# Antibody mutations against a lipocalin-like protein

The target is a lipocalin-like domain-containing protein from Bacteroidaceae.

Target sequence: MMKKWLYLLCLPLLLSVVASCSDDEDKLTGKWQLRQYELPDGTVQKEDSVFYNFQKGSFSAICLLEDKTYHTFFGLYSLQDDKIYIILRPEENIDLCKQYLQWDELGRTFQIEELSSSTLQLRFEDIVSVFRKY

Starting design, numbered sequentially along each chain: VH: EVQLQQSGADLVKPGASVKLSCTASGFDFDSTLMHWVKQRPEQGLEWIGRISTSFGGTKYDPKFQGKATITTDTSSNTAYLQLSSLTSEDTAVYYCASIIKPKNKLEFYWGQGTSVTVSS VL: DIQMTQSPASLSASVGETVTITCRASGNINNYLAWYQQKQGKSPQLLVYSASPLEDGVPSRFSGSGSGTQYSLKINSLQPEDFGSYYCQHLFSGVWTFGGGTKLEIK

Structure prediction before any mutation:
């Protein structure tokens, strides 16, 4: 029925325009291991089983599950100024997304707090996800 | 028992640098944020910055960028605050502080403070 | 960045009185706010975390309240040991912001 997939079909046009203009796109490209969440209560929650991958407008998140198998979420991203807009395919499993990505929806917009060749920090609301280049 | 033990008072000359230490015991030092806070005489609390003890990532209040450098030595469970190009405005008590959640309950810890006096 | 405006800056009161200190944030801080008491020459001591829960050992005459951008610390029936300085603090993910402080003095 009405799926975010139709929205995703419109998003690639925007991604093409943004991606052609950014040196930040070169730094973002690649695989990033999530190392910790910095939580709004002032504490840190360590993580080591989740990877984000950014490649020319294509997004994937790879999660190591409890049974040591991998689950991969696929989607698209758009880098605009200091934000990353991510939309997952509408057929992605929302329950696994909530459990392993900690996302309430099949998509998320992050504020970039830091982006270098080795470090990426993404903020959503009051939570900062801290990554290291894999 | 959790403690944040800070180094002793310093009397320093203008233009010099000082390096303060904060040693943690009783909790997992490699999974926290260590903060530094300044308090000038009869003044309020000012956040200087913090460091991720596992990854070394720092954030500073813009007021202290170029003035303060925060580092760690994980083998000794110690965080450091270095202050450069000291002036009379740097005369203050400096605190380290951390928030942890070891049993799903927030615990706030502050060091006892280190007094730095810059004699003009 | 979030700015914290604490009022009043100073307050005179007698033992037995009830006082209220307020802290206003420049944006919604979702109850991630702490209150501290600081005695002369001592480190800050936590009173309230997450806007309203009391730290263990804090007398029940202290209460924290508020939501969104407006927060308060109320002290009922002031005791001699309650005089000192009070600070609010916002705890954004690894970035701290303090209110300007309130000096509570005996009248």
């Amino acid at each position: 029925m009405m799926k975010k997939w139709l929205y995703l079909l419109c998003l690639p046009l925007l991604l093409s325009v943004v991606a052609s203009c950014s040196d930040d796109e070169d730094k973002l490209t690649g695989k990033w291991q999530l190392r910790q969440y910095e939580l709004p209560d002032g504490t840190v929650q360590k993580e080591d089983s989740v990877f984000y991958n950014f490649q020319k407008g294509s997004f994937s998140a790879i999660c190591l599950l409890e049974d040591k198998t991998y689950h991969t979420f696929f989607g698209l991203y758009s880098l605009q100024d200091d934000k990353i807009y991510i939309i997952l395919r509408p057929e992605e499993n929302i329950d696994l997304c909530k459990q392993y990505l900690q996302w309430d929806e099949l998509g998320r917009t992050f504020q970039i707090e830091e982006l270098s060749s080795s470090t990426l920090q993404l903020r959503f609301e009051d939570i900062v996800s801290v990554f290291r280049k894999y | 028992e959790v403690q944040l033990q800070q180094s002793g008072a310093d009397l320093v000359k203008p233009g010099a640098s000082v390096k303060l230490s904060c040693t943690a015991s009783g909790f997992d030092f490699d999974s926290t944020l260590m903060h530094w806070v300044k308090q000038r005489p009869e003044q309020g609390l000012e956040w200087i910055g913090r460091i991720s003890t596992s990854f070394g990532g720092t954030k500073y209040d813009p007021k202290f960028q170029g003035k303060a450098t925060i580092t760690t030595d994980t083998s000794s469970n110690t965080a450091y605050l270095q202050l450069s190009s000291l002036t009379s405005e740097d005369t203050a008590v400096y605190y380290c502080a951390s928030i942890i959640k070891p049993k799903n309950k927030l615990e706030f810890y502050w060091g006892q403070g280190t007094s730095v006096t810059v004699s003009s | 960045d979030i700015q914290m405006t604490q009022s009043p800056a100073s307050l005179s009161a007698s033992v037995g009185e009830t006082v209220t200190i307020t802290c206003r944030a420049s944006g919604n801080i979702n109850n991630y706010l702490a209150w501290y008491q600081q005695k002369q020459g001592k480190s800050p001591q936590l009173l309230v975390y997450s806007a309203s829960p009391l730290e263990d050992g804090v007398p029940s005459r202290f209460s924290g309240s508020g939501s969104g951008t407006q927060y308060s610390l109320k002290i009922n029936s002031l005791q001699p040991e309650d005089f000192g300085s009070y600070y609010c603090q916002h705890l954004f993910s690894g970035v701290w912001t303090f209110g300007g402080g309130t000096k509570l003095e005996i009248k």

All structures and binding outcomes here are computed, and none has been tested by experiment.

## Step 1: heavy p.Leu33Lys/light p.Tyr32Arg

Q: What happens when CDR-H1 and CDR-L1 each gain a positive charge?

A: The variant is predicted to bind far worse than the starting design, and no reliable pose emerges. Heavy Leu33 had rested against the target's Glu38 and Val44, and light Tyr32 against its Pro40 and Asp41. Despite the nearby acids, flexible charged chains may replace these snug surfaces poorly.

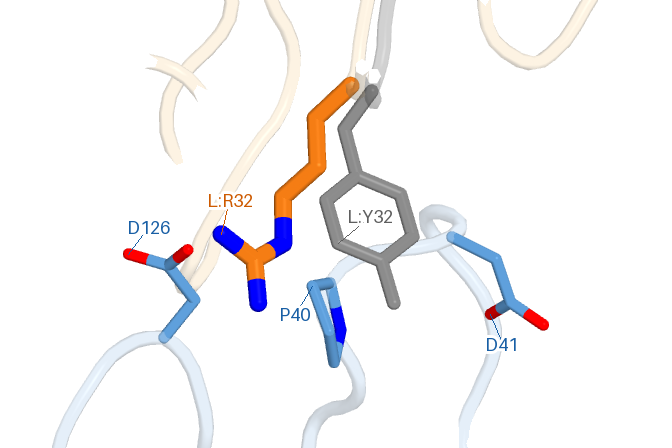
Light p.Tyr32Arg, laid onto the earlier pose near target Pro40, Asp41 and Asp126, with the old side chain gray, the new one orange and target residues blue. Throughout, dashed lines are the polar contacts of just the one model drawn; the text goes by what most predictions agree on, which may be fewer bonds.

## Step 2: heavy p.Ser31Asp/light p.Phe92Gly

Q: How does an acid in CDR-H1 fare alongside a glycine in CDR-L3?

A: Predicted binding improves, making this the best design so far. Heavy Asp31 lies against the target's Lys46, as serine did, and adds a salt bridge. Light Gly92 gives up phenylalanine's contact with target Arg123 and Asp126, and heavy Ser54 loses its hydrogen bond to target Gln36. The charge pair is a plausible source of the gain, though neither mutation is tested alone.

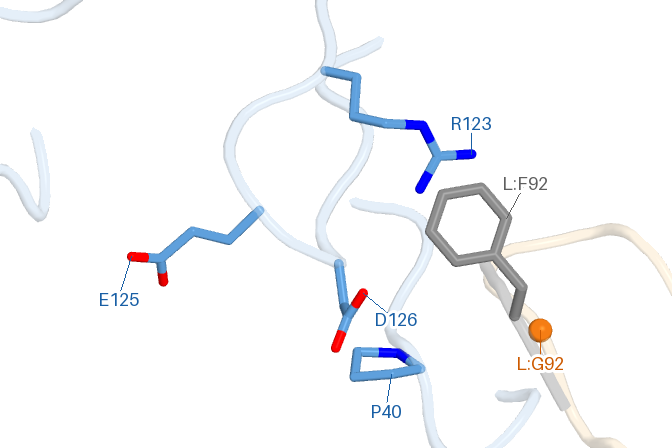
Light p.Phe92Gly with target Pro40, Arg123, Glu125 and Asp126.

## Step 3: heavy p.Phe55Asn/light p.Leu91Gly

Q: Can hydrophobic residues in CDR-H2 and CDR-L3 give way to asparagine and glycine?

A: This pair is predicted to bind much worse than the best design so far, with no dependable placement. Heavy Phe55 had covered the target's Arg35, Gln36 and Arg132, while light Leu91 leaned on its Asp41. Shrinking both may remove too much contact at once.

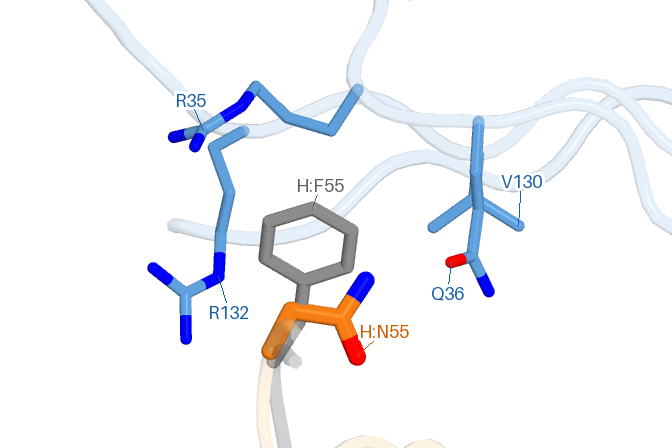
Heavy p.Phe55Asn, laid onto the earlier pose beside target Arg35, Gln36, Val130 and Arg132.

## Step 4: heavy p.Arg50Lys/heavy p.Leu106Ser

Q: What follows from swapping bases in CDR-H2 and placing serine in CDR-H3?

A: The design is predicted to bind worse. Heavy Lys50 preserves the salt bridge to target Glu38, but heavy Lys59 loses its bonds to target Glu38 and Gln121. Heavy Ser106 only grazes target Asp41, which leucine had pressed against. Keeping the charge at one site apparently does not offset these losses.

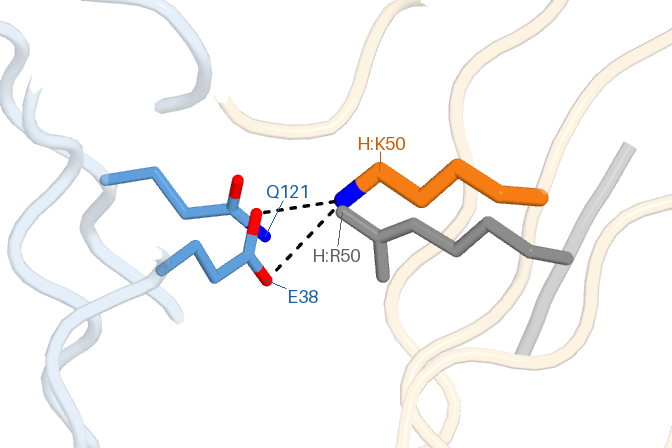
Heavy p.Arg50Lys with target Glu38 and Gln121.

## Step 5: heavy p.Phe55Val/light p.Ser93Leu

Q: Do branched hydrocarbons suit these CDR-H2 and CDR-L3 positions?

A: Binding is predicted to be worse. Heavy Val55 retains only Arg35 among phenylalanine's target partners. Light Leu93 trades a hydrogen bond to the backbone of target Asp126 for contact with Arg123 and Asp126. Heavy Ser54 regains target Gln36, but the salt bridges from heavy Asp31 to target Lys46 and heavy Lys59 to target Glu38 disappear, which may outweigh the new contacts.

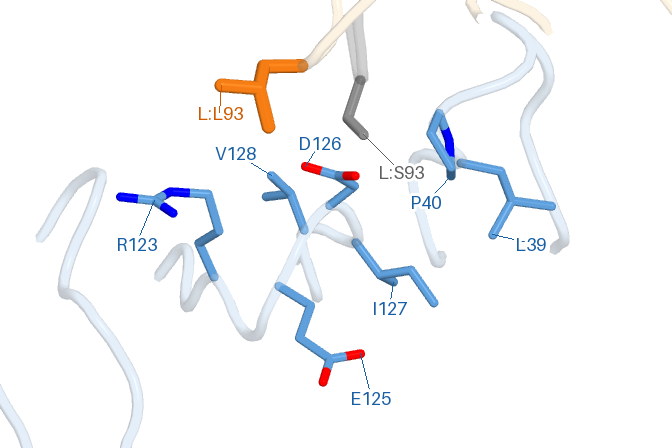
Light p.Ser93Leu with target Arg123, Asp126 and their neighbors.

## Step 6: heavy p.Thr32Leu/heavy p.Leu106Asp/light p.Gly92Asp

Q: What about leucine in CDR-H1, with an aspartate in each third loop?

A: Predicted binding is far worse, and the model finds no convincing complex. Heavy Thr32 had only brushed target Val44. Heavy Leu106 had sat against target Asp41, and light Gly92 near target Pro40, so the new acids may be repelled by this already acidic loop.

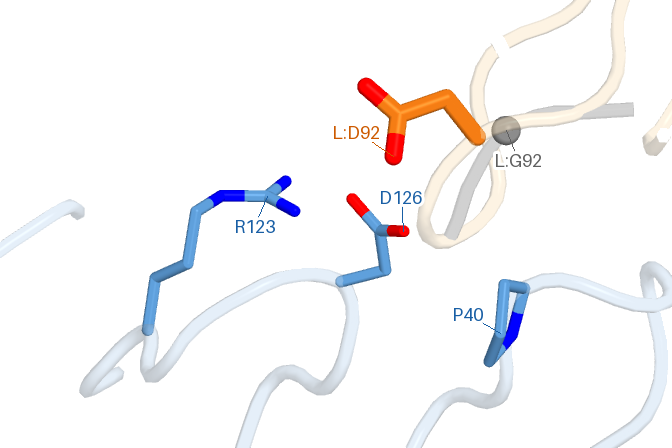
Light p.Gly92Asp, laid onto the earlier pose near target Pro40, Arg123 and Asp126.

## Step 7: heavy p.Ile99Gly/light p.Asn30Asp

Q: How does the binder respond to glycine in CDR-H3 and an acid in CDR-L1?

A: It is predicted to bind much worse, leaving its position uncertain. Heavy Ile99 had covered target Gly42, and light Asn30 had hydrogen-bonded to target Asp126. Glycine probably leaves a gap, while aspartate would face a like charge and cannot donate asparagine's hydrogen bond.

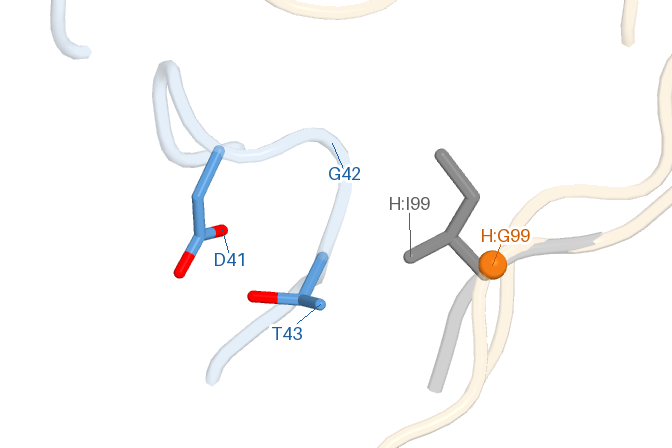
Heavy p.Ile99Gly, laid onto the earlier pose beside target Asp41, Gly42 and Thr43.

## Step 8: heavy p.Leu33Thr/light p.Gly92Thr

Q: What does threonine do in both CDR-H1 and CDR-L3?

A: The variant is predicted to bind far worse. Heavy Thr33 scarcely reaches target Val44, and light Thr92 only skims target Asp126. Heavy Arg50 gains a hydrogen bond to target Gln121 and light Ser93 meets target Val128, but heavy Lys59 lets go of target Glu38 and Gln121. Threonine may be too short and polar to replace leucine.

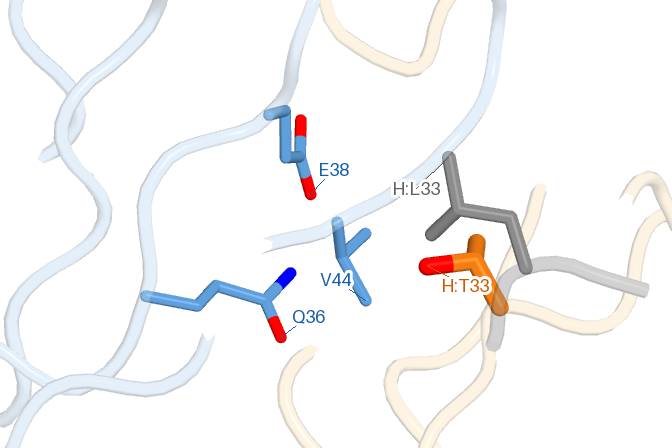
Heavy p.Leu33Thr with target Gln36, Glu38 and Val44.

## Step 9: heavy p.Asp30Thr/heavy p.Phe55Val/light p.Ser93Leu

Q: What if the mutations of step 5 return with threonine in CDR-H1?

A: Predicted binding is worse than in the best design so far. Heavy Thr30 hydrogen-bonds to target Lys46, which also gains a salt bridge from heavy Asp28. Yet heavy Val55 covers less than phenylalanine, light Leu93 forfeits serine's hydrogen bond, and heavy Lys59 again loses target Glu38. Extra bonds to the target's lysine do not appear to compensate.

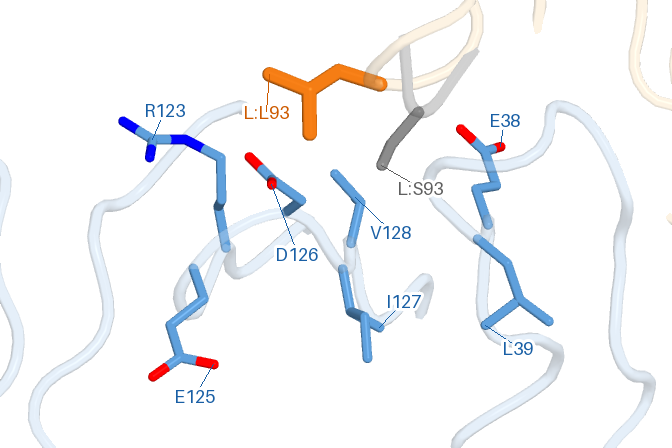
Light p.Ser93Leu with target Glu38, Arg123, Asp126 and nearby residues.

## Step 10: heavy p.Leu33Lys/heavy p.Lys101Arg

Q: How do lysine in CDR-H1 and arginine in CDR-H3 work together?

A: They are predicted to make binding far worse, and the binder adopts a different pose. Heavy Lys33 leaves target Glu38 and Val44 for salt bridges with Asp48 and Glu66. Heavy Arg101 meets target Asp67 and Lys68 instead of pairing with Asp41. New salt bridges need not mean a better interface when the original arrangement is lost.

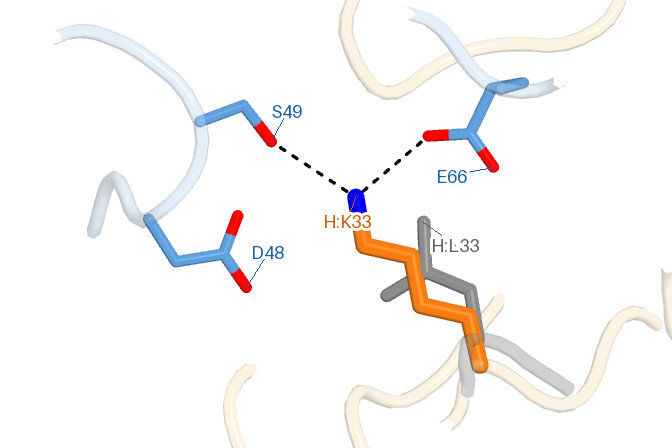
Heavy p.Leu33Lys with target Asp48, Ser49 and Glu66, the old binder laid onto the new pose.

## Step 11: heavy p.Arg50Asn/heavy p.Leu106Tyr

Q: What comes of a neutral amide in CDR-H2 and an aromatic ring in CDR-H3?

A: Much worse binding is predicted. Heavy Tyr106 hydrogen-bonds to target Asp41 and lies against Thr43, but heavy Asn50 makes no lasting contact. Since tyrosine adds interactions, the likelier cause is the loss of arginine's salt bridge to target Glu38.

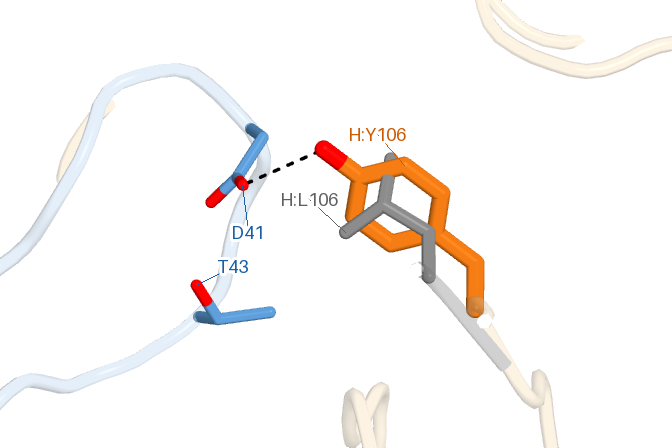
Heavy p.Leu106Tyr with target Asp41 and Thr43.

## Step 12: heavy p.Phe55Val/light p.Leu91Ile/light p.Gly92Phe

Q: How does valine in CDR-H2 fare with isoleucine and a restored phenylalanine in CDR-L3?

A: Predicted binding is about the same, so the step 2 design stays. Heavy Val55 touches target Arg35 and Gln36, and light Phe92 recovers target Arg123 and Asp126. Light Ile91 loosens its hold on target Asp41, and heavy Asp31 loses its salt bridge. Valine seems tolerable here, hinting that light Leu93 contributed to the declines in steps 5 and 9.

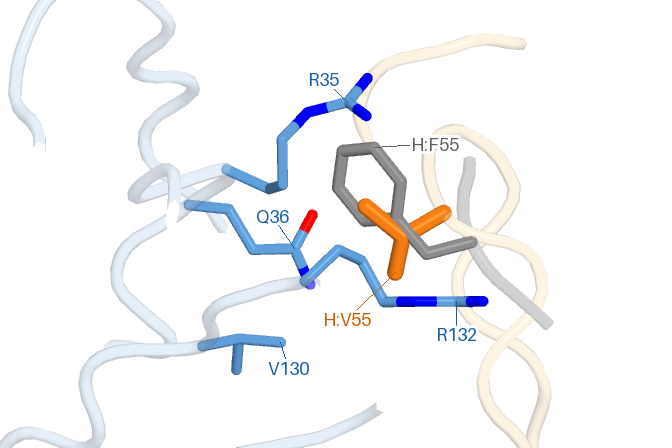
Heavy p.Phe55Val with target Arg35, Gln36, Val130 and Arg132.

## Step 13: heavy p.Ile99Trp/light p.Tyr32His

Q: What happens with a large ring in CDR-H3 and a smaller one in CDR-L1?

A: The design is predicted to bind far worse, in another pose. Heavy Trp99 lands on target Glu66 and Asp67 instead of Gly42. Light His32 abandons target Pro40 and Asp41 for Leu65 and His71. Tryptophan may be too bulky for the original site, although histidine could share responsibility.

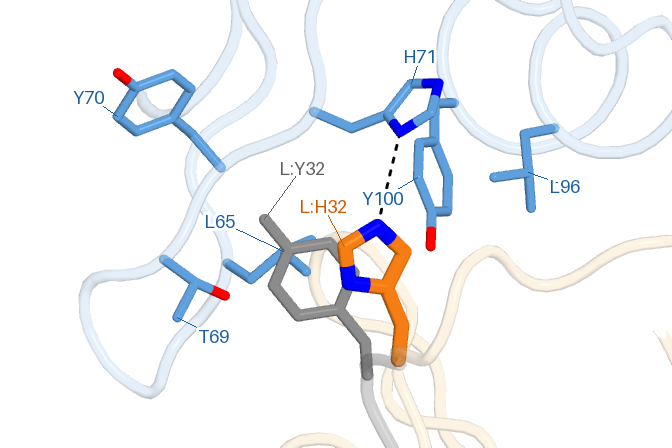
Light p.Tyr32His with target Leu65, His71 and nearby residues, the old binder laid onto the new pose.

## Step 14: heavy p.Ser54Asn/heavy p.Phe55Thr/light p.Ser93Gly

Q: What do two polar substitutions in CDR-H2 and a glycine in CDR-L3 bring?

A: The variant is predicted to bind better and becomes the best design so far. Where serine made only glancing contact, heavy Asn54 hydrogen-bonds to the side chain and backbone of target Arg35 and to Gln36, and rests against Lys46. Heavy Thr55 keeps contact with target Gln36. Light Gly93 loses serine's hydrogen bond, and heavy Asp31 its salt bridge. Asparagine's longer reach and its donor and acceptor groups may explain the gain, but no variant isolates it.

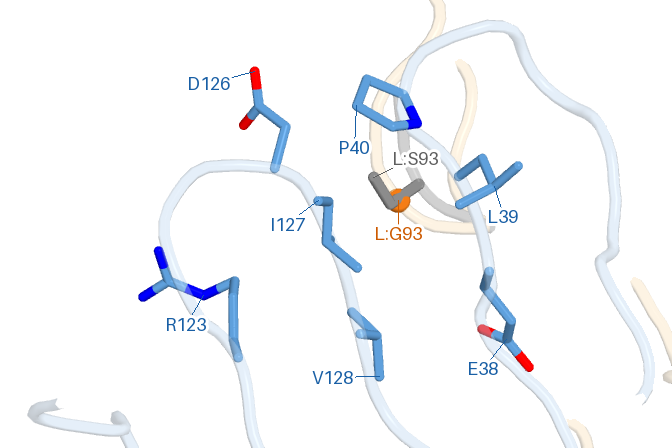
Light p.Ser93Gly with target Glu38, Pro40, Asp126, Val128 and their neighbors.

## Step 15: heavy p.Asp30Thr/light p.Asn31Gly/light p.Gly93Leu

Q: How do threonine in CDR-H1, glycine in CDR-L1 and leucine in CDR-L3 combine?

A: Predicted binding is worse than in step 14, and the pose changes. Heavy Thr30 loses aspartate's salt bridge to target Lys46, while light position 31 has no stable contact before or after. Light Leu93 meets target Tyr37, Gln45 and Gln102, and may be too large for the space glycine occupied.

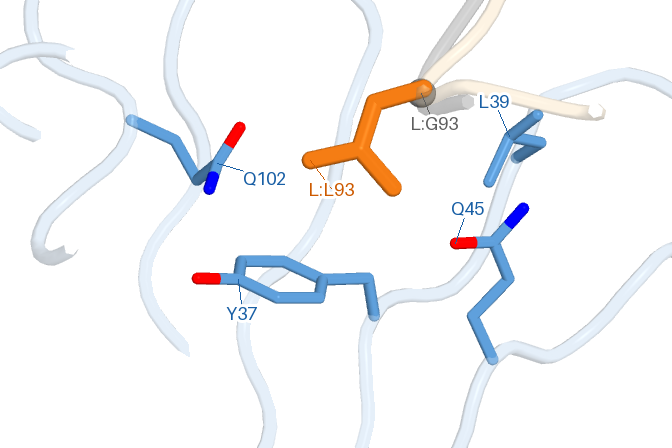
Light p.Gly93Leu with target Tyr37, Leu39, Gln45 and Gln102, the old binder laid onto the new pose.

## Step 16: heavy p.Asp31Leu/heavy p.Arg50Glu/heavy p.Ile99Val

Q: What results from leucine in CDR-H1, a charge reversal in CDR-H2 and valine in CDR-H3?

A: Binding is predicted to be far worse, with no trustworthy pose. Heavy Glu50 would confront target Glu38, turning attraction into repulsion. Heavy Leu31 also removes an acid beside target Lys46, and heavy Val99 offers less cover for target Gly42. The reversal is the strongest suspect, though all three could contribute.

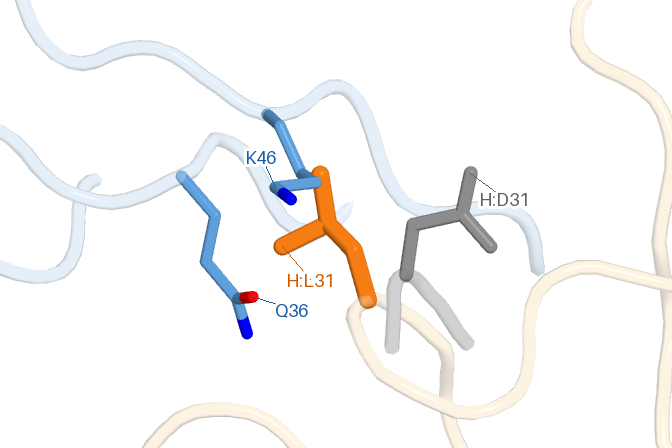
Heavy p.Asp31Leu, laid onto the earlier pose beside target Gln36 and Lys46.

## The final design

The best design overall comes from step 14 and carries heavy p.Ser31Asp/p.Ser54Asn/p.Phe55Thr and light p.Phe92Gly/p.Ser93Gly. It is predicted to bind far better than the start, with moderate confidence in the modeled interface.

Final sequence: VH: EVQLQQSGADLVKPGASVKLSCTASGFDFDDTLMHWVKQRPEQGLEWIGRISTNTGGTKYDPKFQGKATITTDTSSNTAYLQLSSLTSEDTAVYYCASIIKPKNKLEFYWGQGTSVTVSS VL: DIQMTQSPASLSASVGETVTITCRASGNINNYLAWYQQKQGKSPQLLVYSASPLEDGVPSRFSGSGSGTQYSLKINSLQPEDFGSYYCQHLGGGVWTFGGGTKLEIK

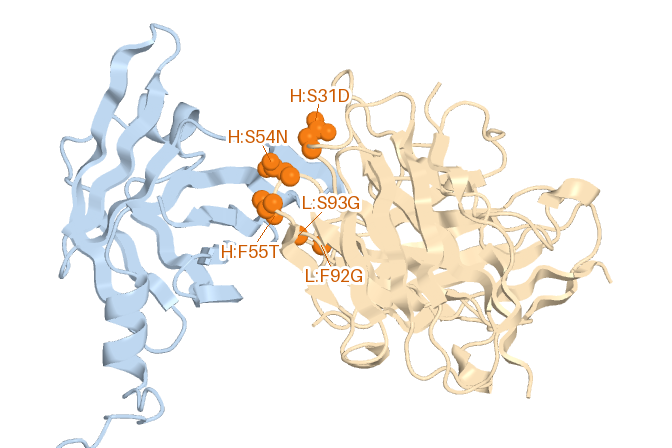
The final complex, with the target pale blue, the binder pale orange and side chains that differ from the start as orange spheres.

## What this target wants from a binder

The predictions favor matched charges: heavy Arg50 and Lys59 for target Glu38, with Lys59 also reaching Glu113, heavy Lys101 for target Asp41, and heavy Asp30 and Asp31 near target Lys46. Target Arg35 and Gln36 suit polar partners, supplied by heavy Ser52, Asn54 and Thr55.

The target's stretch from Pro40 to Val44 appears to want close-fitting hydrophobic or aromatic side chains. Heavy Leu33 covers Val44, heavy Ile99 covers Gly42, and light Tyr32 covers Pro40 and joins heavy Leu106 and light Leu91 around Asp41. Glycines are accommodated at light 92 and 93.

Because mutations came in groups, the cautions for individual positions are inferences. The predictions argue against removing the positive charge at heavy 50, adding acids near target Asp41 or Asp126, putting lysine or threonine at heavy 33, greatly resizing heavy 99, replacing light Tyr32, or placing leucine at light 93.